User: A tryptophan on one helix stands out at this site on the regulatory protein AsnC, from the TACK group of archaea. How do mutations in a nanobody fare against it?

Target: MATAYVLVNCELGSEEAVISELKSIEGVVEVRGTFGAYDILAKVESSQVEALRETITWKIRKIPKIRSTLTLMGIQGQE

Starting nanobody: QVQLVESGGGLVQAGGSLRLSCAASGITLYDYNVGWYRQAPGKERELVAGILSGSSRPYYADSVKGRFTISRDNAKNTVYLQMNSLKPEDTAVYYCAAEDDSRSYLKYWGQGTQVTVSS

The two are predicted to dock like this:
Amino acid sequence: MATAYVLVNCELGSEEAVISELKSIEGVVEVRGTFGAYDILAKVESSQVEALRETITWKIRKIPKIRSTLTLMGIQGQE
Amino acid sequence: QVQLVESGGGLVQAGGSLRLSCAASGITLYDYNVGWYRQAPGKERELVAGILSGSSRPYYADSVKGRFTISRDNAKNTVYLQMNSLKPEDTAVYYCAAEDDSRSYLKYWGQGTQVTVSS
């Protein structure tokens, strides 16, 4: 099981809509609003790393009102 | 400086084919996630096909599966979109974009090339 954490900044006032869209994407297993440099944290899982990267790049990043994202790939065994 | 230059667009009859090219300078396309996007007048820009950095596995939108093929020539630092069985609804400006796998804001766009499919 491959895991990634996607930090999301979105347009002011769009957080609830972006969270809702994130939750609808297969492989997105947790979504939380956050304080600090980013507005939202999404945890993404897949059985294959390439599928994980496809979900992030081709599905998450296209959500309207996202200004930017940062992807942090999980390291298996460091937990 | 980074530059993406699309070429290969034009006017073609329905059922015809075109091959689009996206040639890059200032970056190595193999290290980026590269996508082809299109935008018809009055519509949102949509992802058509993509290929991830370091990968050979393409992604296609449902509307183009089986008709379009994305490919990458690393020696020429160029990504192609082979468009077959073209339909009038494929009419749009086609853009290539290269984006960092980790940081979405490190993203470069070409200026676009017009594809017009007549019936």
């Amino acid at each position: 099981m491959a895991t990634a954490y996607v930090l999301v900044n979105c347009e002011l006032g769009s957080e609830e809509a972006v969270i809702s869209e994130l939750k609808s994407i297969e492989g997105v297993v947790e979504v939380r609003g956050t304080f600090g440099a980013y507005d939202i944290l999404a945890k993404v899982e897949s059985s294959q790393v390439e599928a994980l990267r496809e979900t992030i790049t081709w599905k998450i990043r296209k959500i309207p009102k996202i200004r930017s994202t940062l992807t942090l790939m999980g390291i298996q065994g460091q937990e | 400086q980074v530059q993406l230059v699309e070429s290969g667009g034009g006017l073609v009859q329905a059922g015809g084919s075109l091959r689009l090219s996206c040639a890059a300078s200032g970056i190595t396309l193999y290290d980026y996630n590269v996508g082809w996007y299109r935008q018809a007048p009055g519509k949102e820009r949509e992802l058509v096909a993509g290929i991830l950095s370091g990968s050979s596995r393409p992604y296609y939108a449902d509307s183009v599966k089986g008709r379009f093929t994305i490919s990458r020539d690393n020696a020429k630092n160029t990504v192609y979109l082979q468009m077959n069985s073209l339909k009038p609804e494929d009419t749009a400006v086609y853009y290539c974009a290269a984006e960092d796998d980790s940081r979405s804001y490190l993203k470069y766009w070409g200026q676009g090339t017009q594809v017009t499919v007549s019936s």

Model: Every structure and binding outcome here is computed, not measured. Numbering runs sequentially along each chain. That tryptophan, target W58, has charged helical neighbours, including E50, R53, E54, R61 and K62, while S68 to M73 form a strand. Each round mutates the template, the best nanobody so far.

User: Does S104→W damage the interface?

Model: Yes, predicted binding suffers badly. In CDR3, serine hydrogen-bonds to the backbone of target T69 through both backbone and side chain. Tryptophan touches more of the target but loses the side-chain bond, and the binder's E99 and S102 lose bonds to target R61, suggesting crowding.

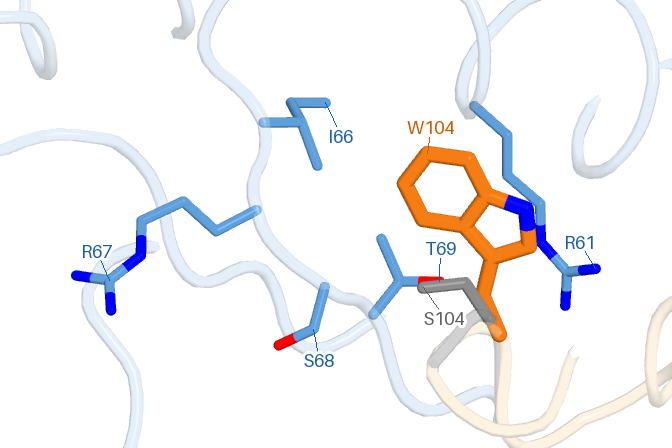
S104→W near target R61, S68 and T69, with the old side chain gray, the new one orange and target residues blue. These views use one predicted model apiece and draw its polar contacts as dashes; only those that persist from model to model count as bonds in the text.

User: Does S53→D with S104→R weaken or strengthen binding?

Model: It weakens it sharply in the model. CDR2's new aspartate trades hydrogen bonds for a salt bridge with target R53. The arginine only grazes target L70, losing both bonds to target T69, and the pose shifts.

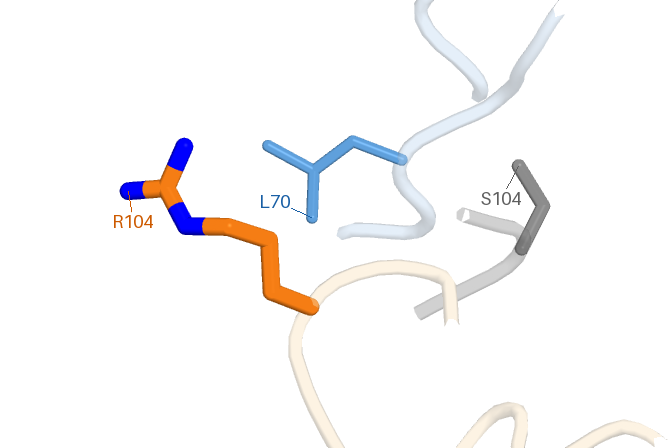
S104→R near target L70, with the old binder overlaid on the new pose.

User: Does I51→G with L52→V leave binding unchanged?

Model: No, predicted binding falls steeply. In CDR2, leucine lies against target R53, E54, T57 and W58, and the shorter valine misses T57. Position 51 hardly meets the target, but glycine could loosen the fold, so either mutation may be responsible.

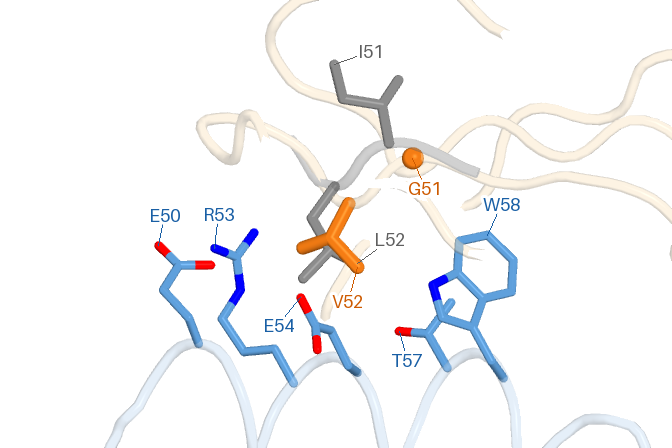
L52→V and I51→G near target R53, E54, T57 and W58.

User: What would you expect from L52→R?

Model: Expect much weaker binding. Arginine keeps leucine's packing partners and forms salt bridges with target E50 and E54, but brings positive charge close to target R53. Three hydrogen bonds vanish elsewhere, so leucine probably fits better.

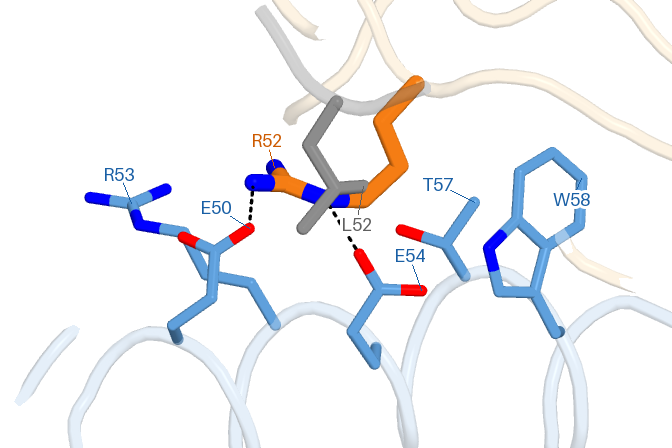
L52→R among target E50, R53, E54 and W58.

User: Does K107→E harm the interface?

Model: No, binding is predicted to benefit, and this becomes the template. Neither residue at this CDR3 position holds a steady contact, yet the binder's Y37 and E99 now engage target K62. Reversing the charge may suit this lysine- and arginine-rich surface.

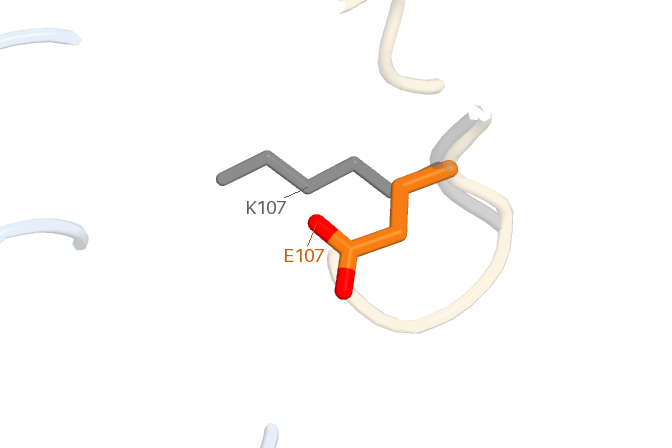
K107→E, with no target residue near enough to draw.

User: Does N33→F with R57→L strengthen or weaken binding?

Model: It weakens predicted binding greatly, leaving no reliable pose. CDR1's asparagine was hydrogen-bonded to target T57, and CDR2's arginine paired with target E54. Neither greasy replacement can make such bonds.

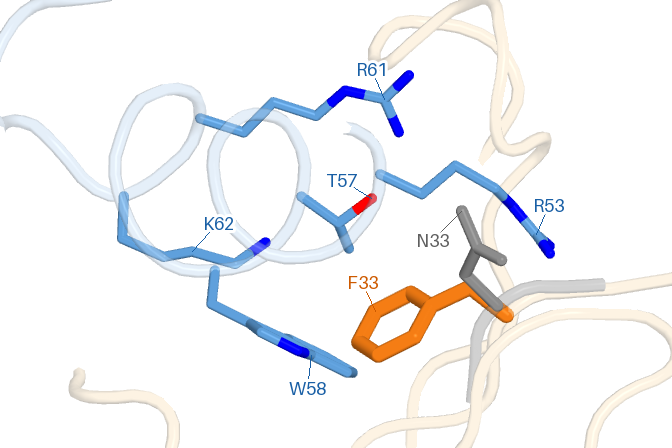
N33→F near target T57, W58 and R61.

User: Is binding unchanged by N33→G with S102→G?

Model: No, it drops far in the model. Asparagine held target T57, and CDR3's serine bonded to target R61 and T71. Neither glycine keeps a steady contact, perhaps from lost side chains and added flexibility.

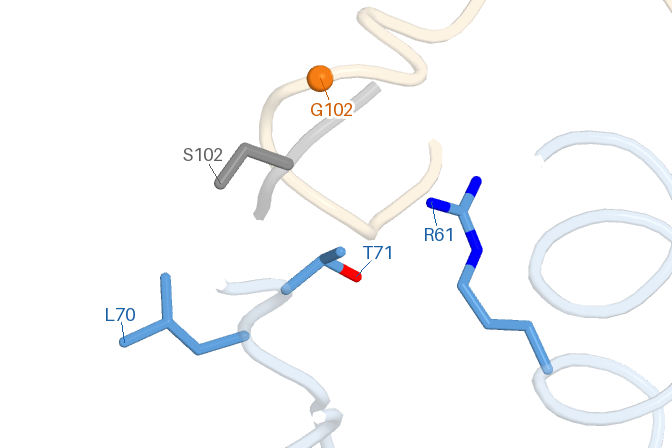
S102→G near target R61, L70 and T71.

User: What should I expect from E99→D?

Model: Expect much weaker binding. In CDR3, glutamate bridges target R61 and K62. Aspartate, one carbon shorter, reaches only R61, and the binder's Y37 also loses target K62. Reach apparently matters alongside charge.

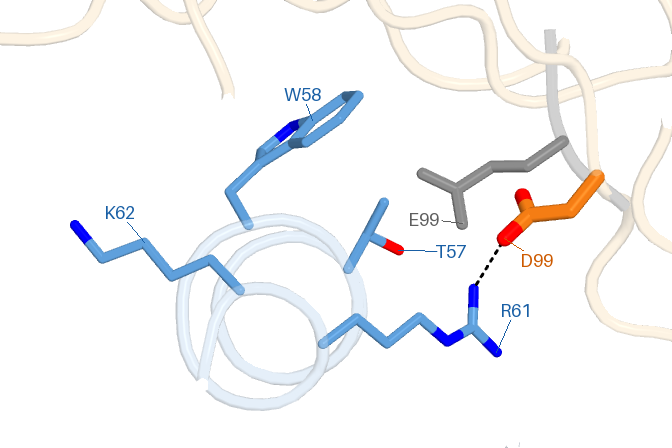
E99→D near target R61 and K62.

User: Does D101→E with S102→Y damage the interface?

Model: No, predicted binding improves, and both join the template. In CDR3, glutamate keeps the salt bridge to target R53 and adds packing there. Tyrosine gives up two of serine's hydrogen bonds but retains backbone pairing with target T71 and rests on T71 and M73. The added packing may outweigh the losses, though neither mutation is isolated.

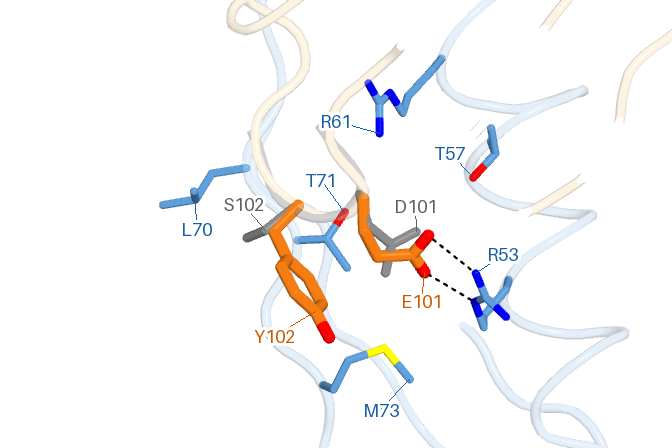
S102→Y and D101→E near target R53, R61, T71 and M73.

User: Does Y102→K with S104→Y weaken or strengthen binding?

Model: It weakens it heavily, by prediction. Backbone pairing survives, but lysine loses the packing on target T71 and M73. Tyrosine at 104, like tryptophan earlier, adds contact while losing serine's side-chain bond to target T69.

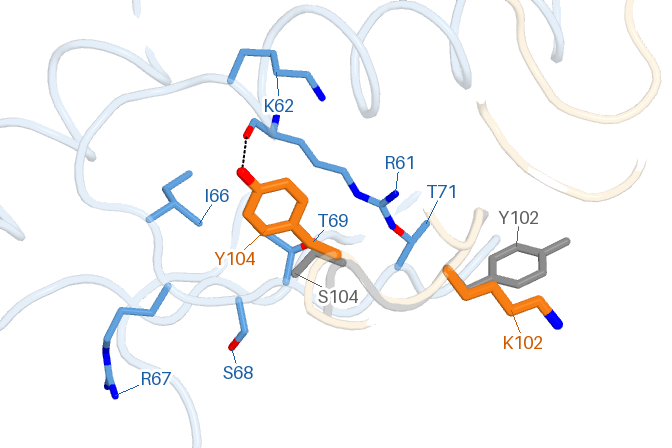
S104→Y and Y102→K near target R61, T69 and T71.

User: Does V34→T with L52→P leave binding as it is?

Model: No, modelled binding goes far down. Of leucine's four target partners, proline keeps only W58, and it may distort CDR2. Position 34 in CDR1 just brushes target W58 either way.

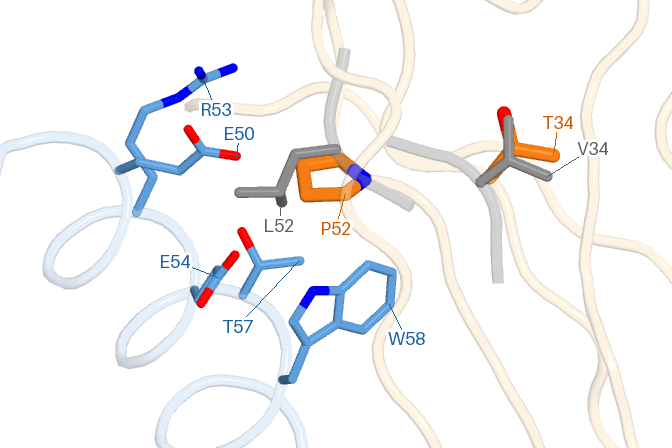
L52→P and V34→T near target R53, E54, T57 and W58.

User: What would you expect from L52→W with S53→D?

Model: Expect far weaker binding, with no trustworthy pose. Tryptophan may be too large for leucine's place on the helix, while aspartate replaces a serine bonded to target R53. The cause stays uncertain.

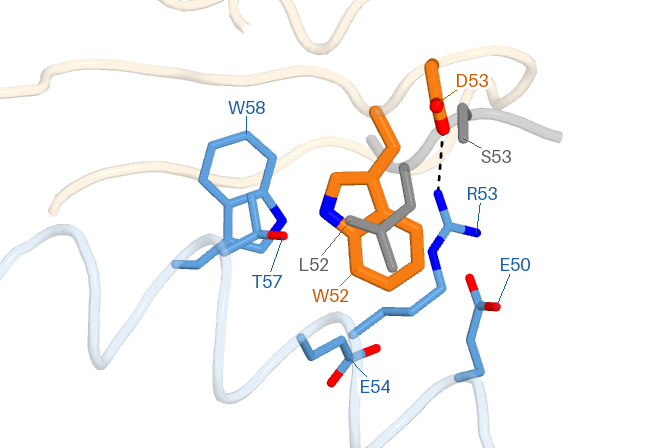
L52→W and S53→D near target R53, E54 and W58.

User: Does Y105→F hurt the interface?

Model: No, predicted binding holds, and the template stays. Both rings at this CDR3 position only skim target S68, so the hydroxyl seems dispensable.

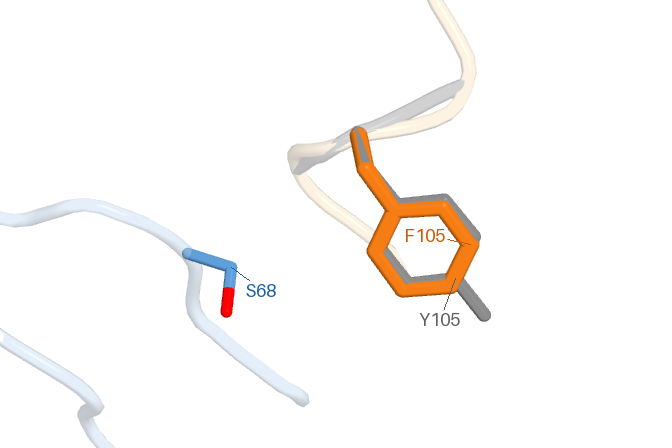
Y105→F beside target S68.

User: Does N33→H with Y105→E strengthen or weaken binding?

Model: It strengthens predicted binding, and both enter the template. Histidine preserves the hydrogen bond to target T57 and packing on T57 and W58. Glutamate scarcely touches the strand, though its charge may suit the basic surface. The binder's E99 and S104 regain contact with target R61, but neither mutation can be credited alone.

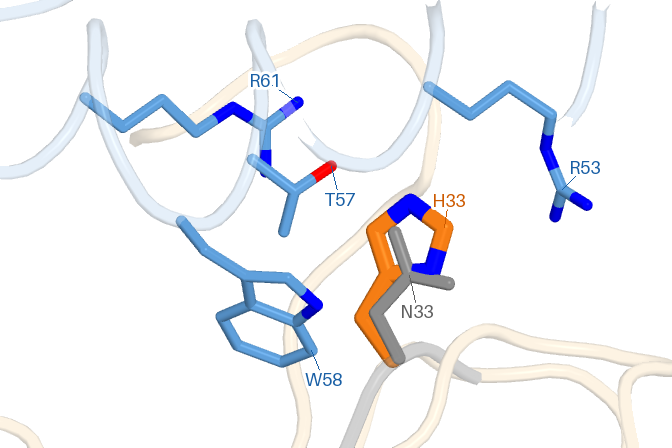
N33→H near target T57, W58 and R61.

User: Does I51→L with S53→G leave binding unchanged?

Model: Yes, roughly, in the model, so the template stays. Position 51 remains peripheral. Glycine loses serine's side-chain bond to target R53 but keeps the backbone one, which may be enough.

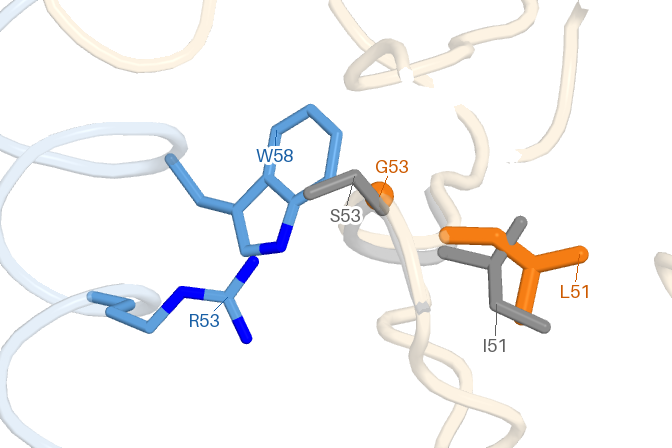
S53→G and I51→L near target R53 and W58.

User: What should I expect from G50→R with S104→M?

Model: Expect much weaker binding, without a dependable pose. CDR2's glycine sits at the edge of target W58, where arginine may not fit, and methionine cannot make serine's side-chain bond to target T69. Either could be the cause.

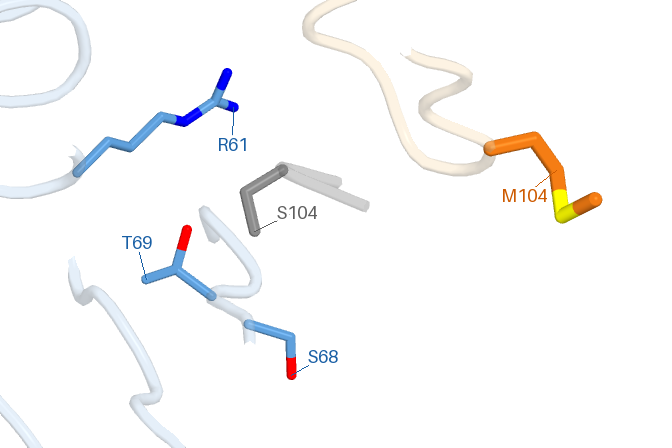
S104→M near target R61, S68 and T69, with the variant overlaid on the earlier pose.

User: Does Y59→L damage the interface?

Model: No, predicted binding holds, and the template is kept. In CDR2, leucine covers target W58 as tyrosine does, so a ring seems unnecessary. The binder's Y37 gains a hydrogen bond to target W58, while its E99 loses target R61.

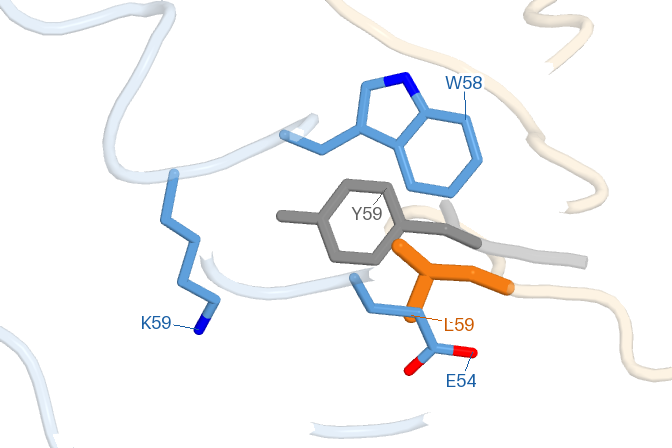
Y59→L near target E54, W58 and K59.

User: Which design comes out best?

Model: The template carrying N33→H, D101→E, S102→Y, Y105→E and K107→E. It has a confidently modelled interface and far better predicted binding than the start.

Final nanobody: QVQLVESGGGLVQAGGSLRLSCAASGITLYDYHVGWYRQAPGKERELVAGILSGSSRPYYADSVKGRFTISRDNAKNTVYLQMNSLKPEDTAVYYCAAEDEYRSELEYWGQGTQVTVSS

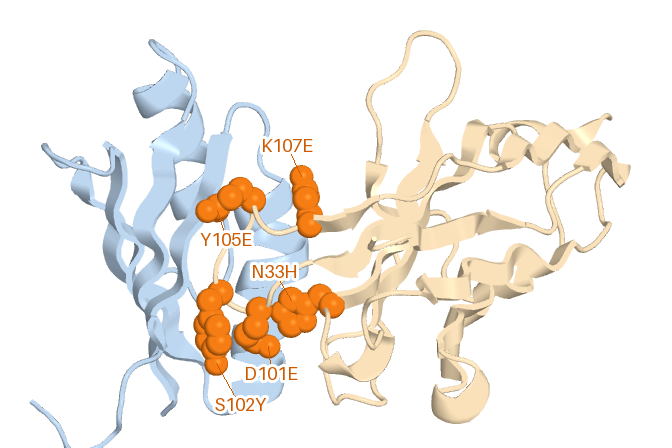
The final complex, with the target pale blue, the binder pale orange and mutated side chains as orange spheres.

User: What does this target want from a binder?

Model: On the helix, the predictions favor hydrophobic cover for target W58 from the binder's L47, L52 and a tyrosine or leucine at 59, plus a hydrogen-bonding side chain at 33 for target T57. They favor acids facing the basic residues: the binder's E99 reaches target R61 and K62, and its E101 pairs with target R53. Acids at 105 and 107 also appear in improved designs, despite little direct contact.

Along the strand, they favor backbone pairing from binder positions 102 and 104 to target T71 and T69, with tyrosine at 102 for packing and a small serine at 104.

They disfavor shortening the binder's E99, replacing its L52, enlarging its S104 or removing polar groups at 33, although several of those mutations appear only in pairs.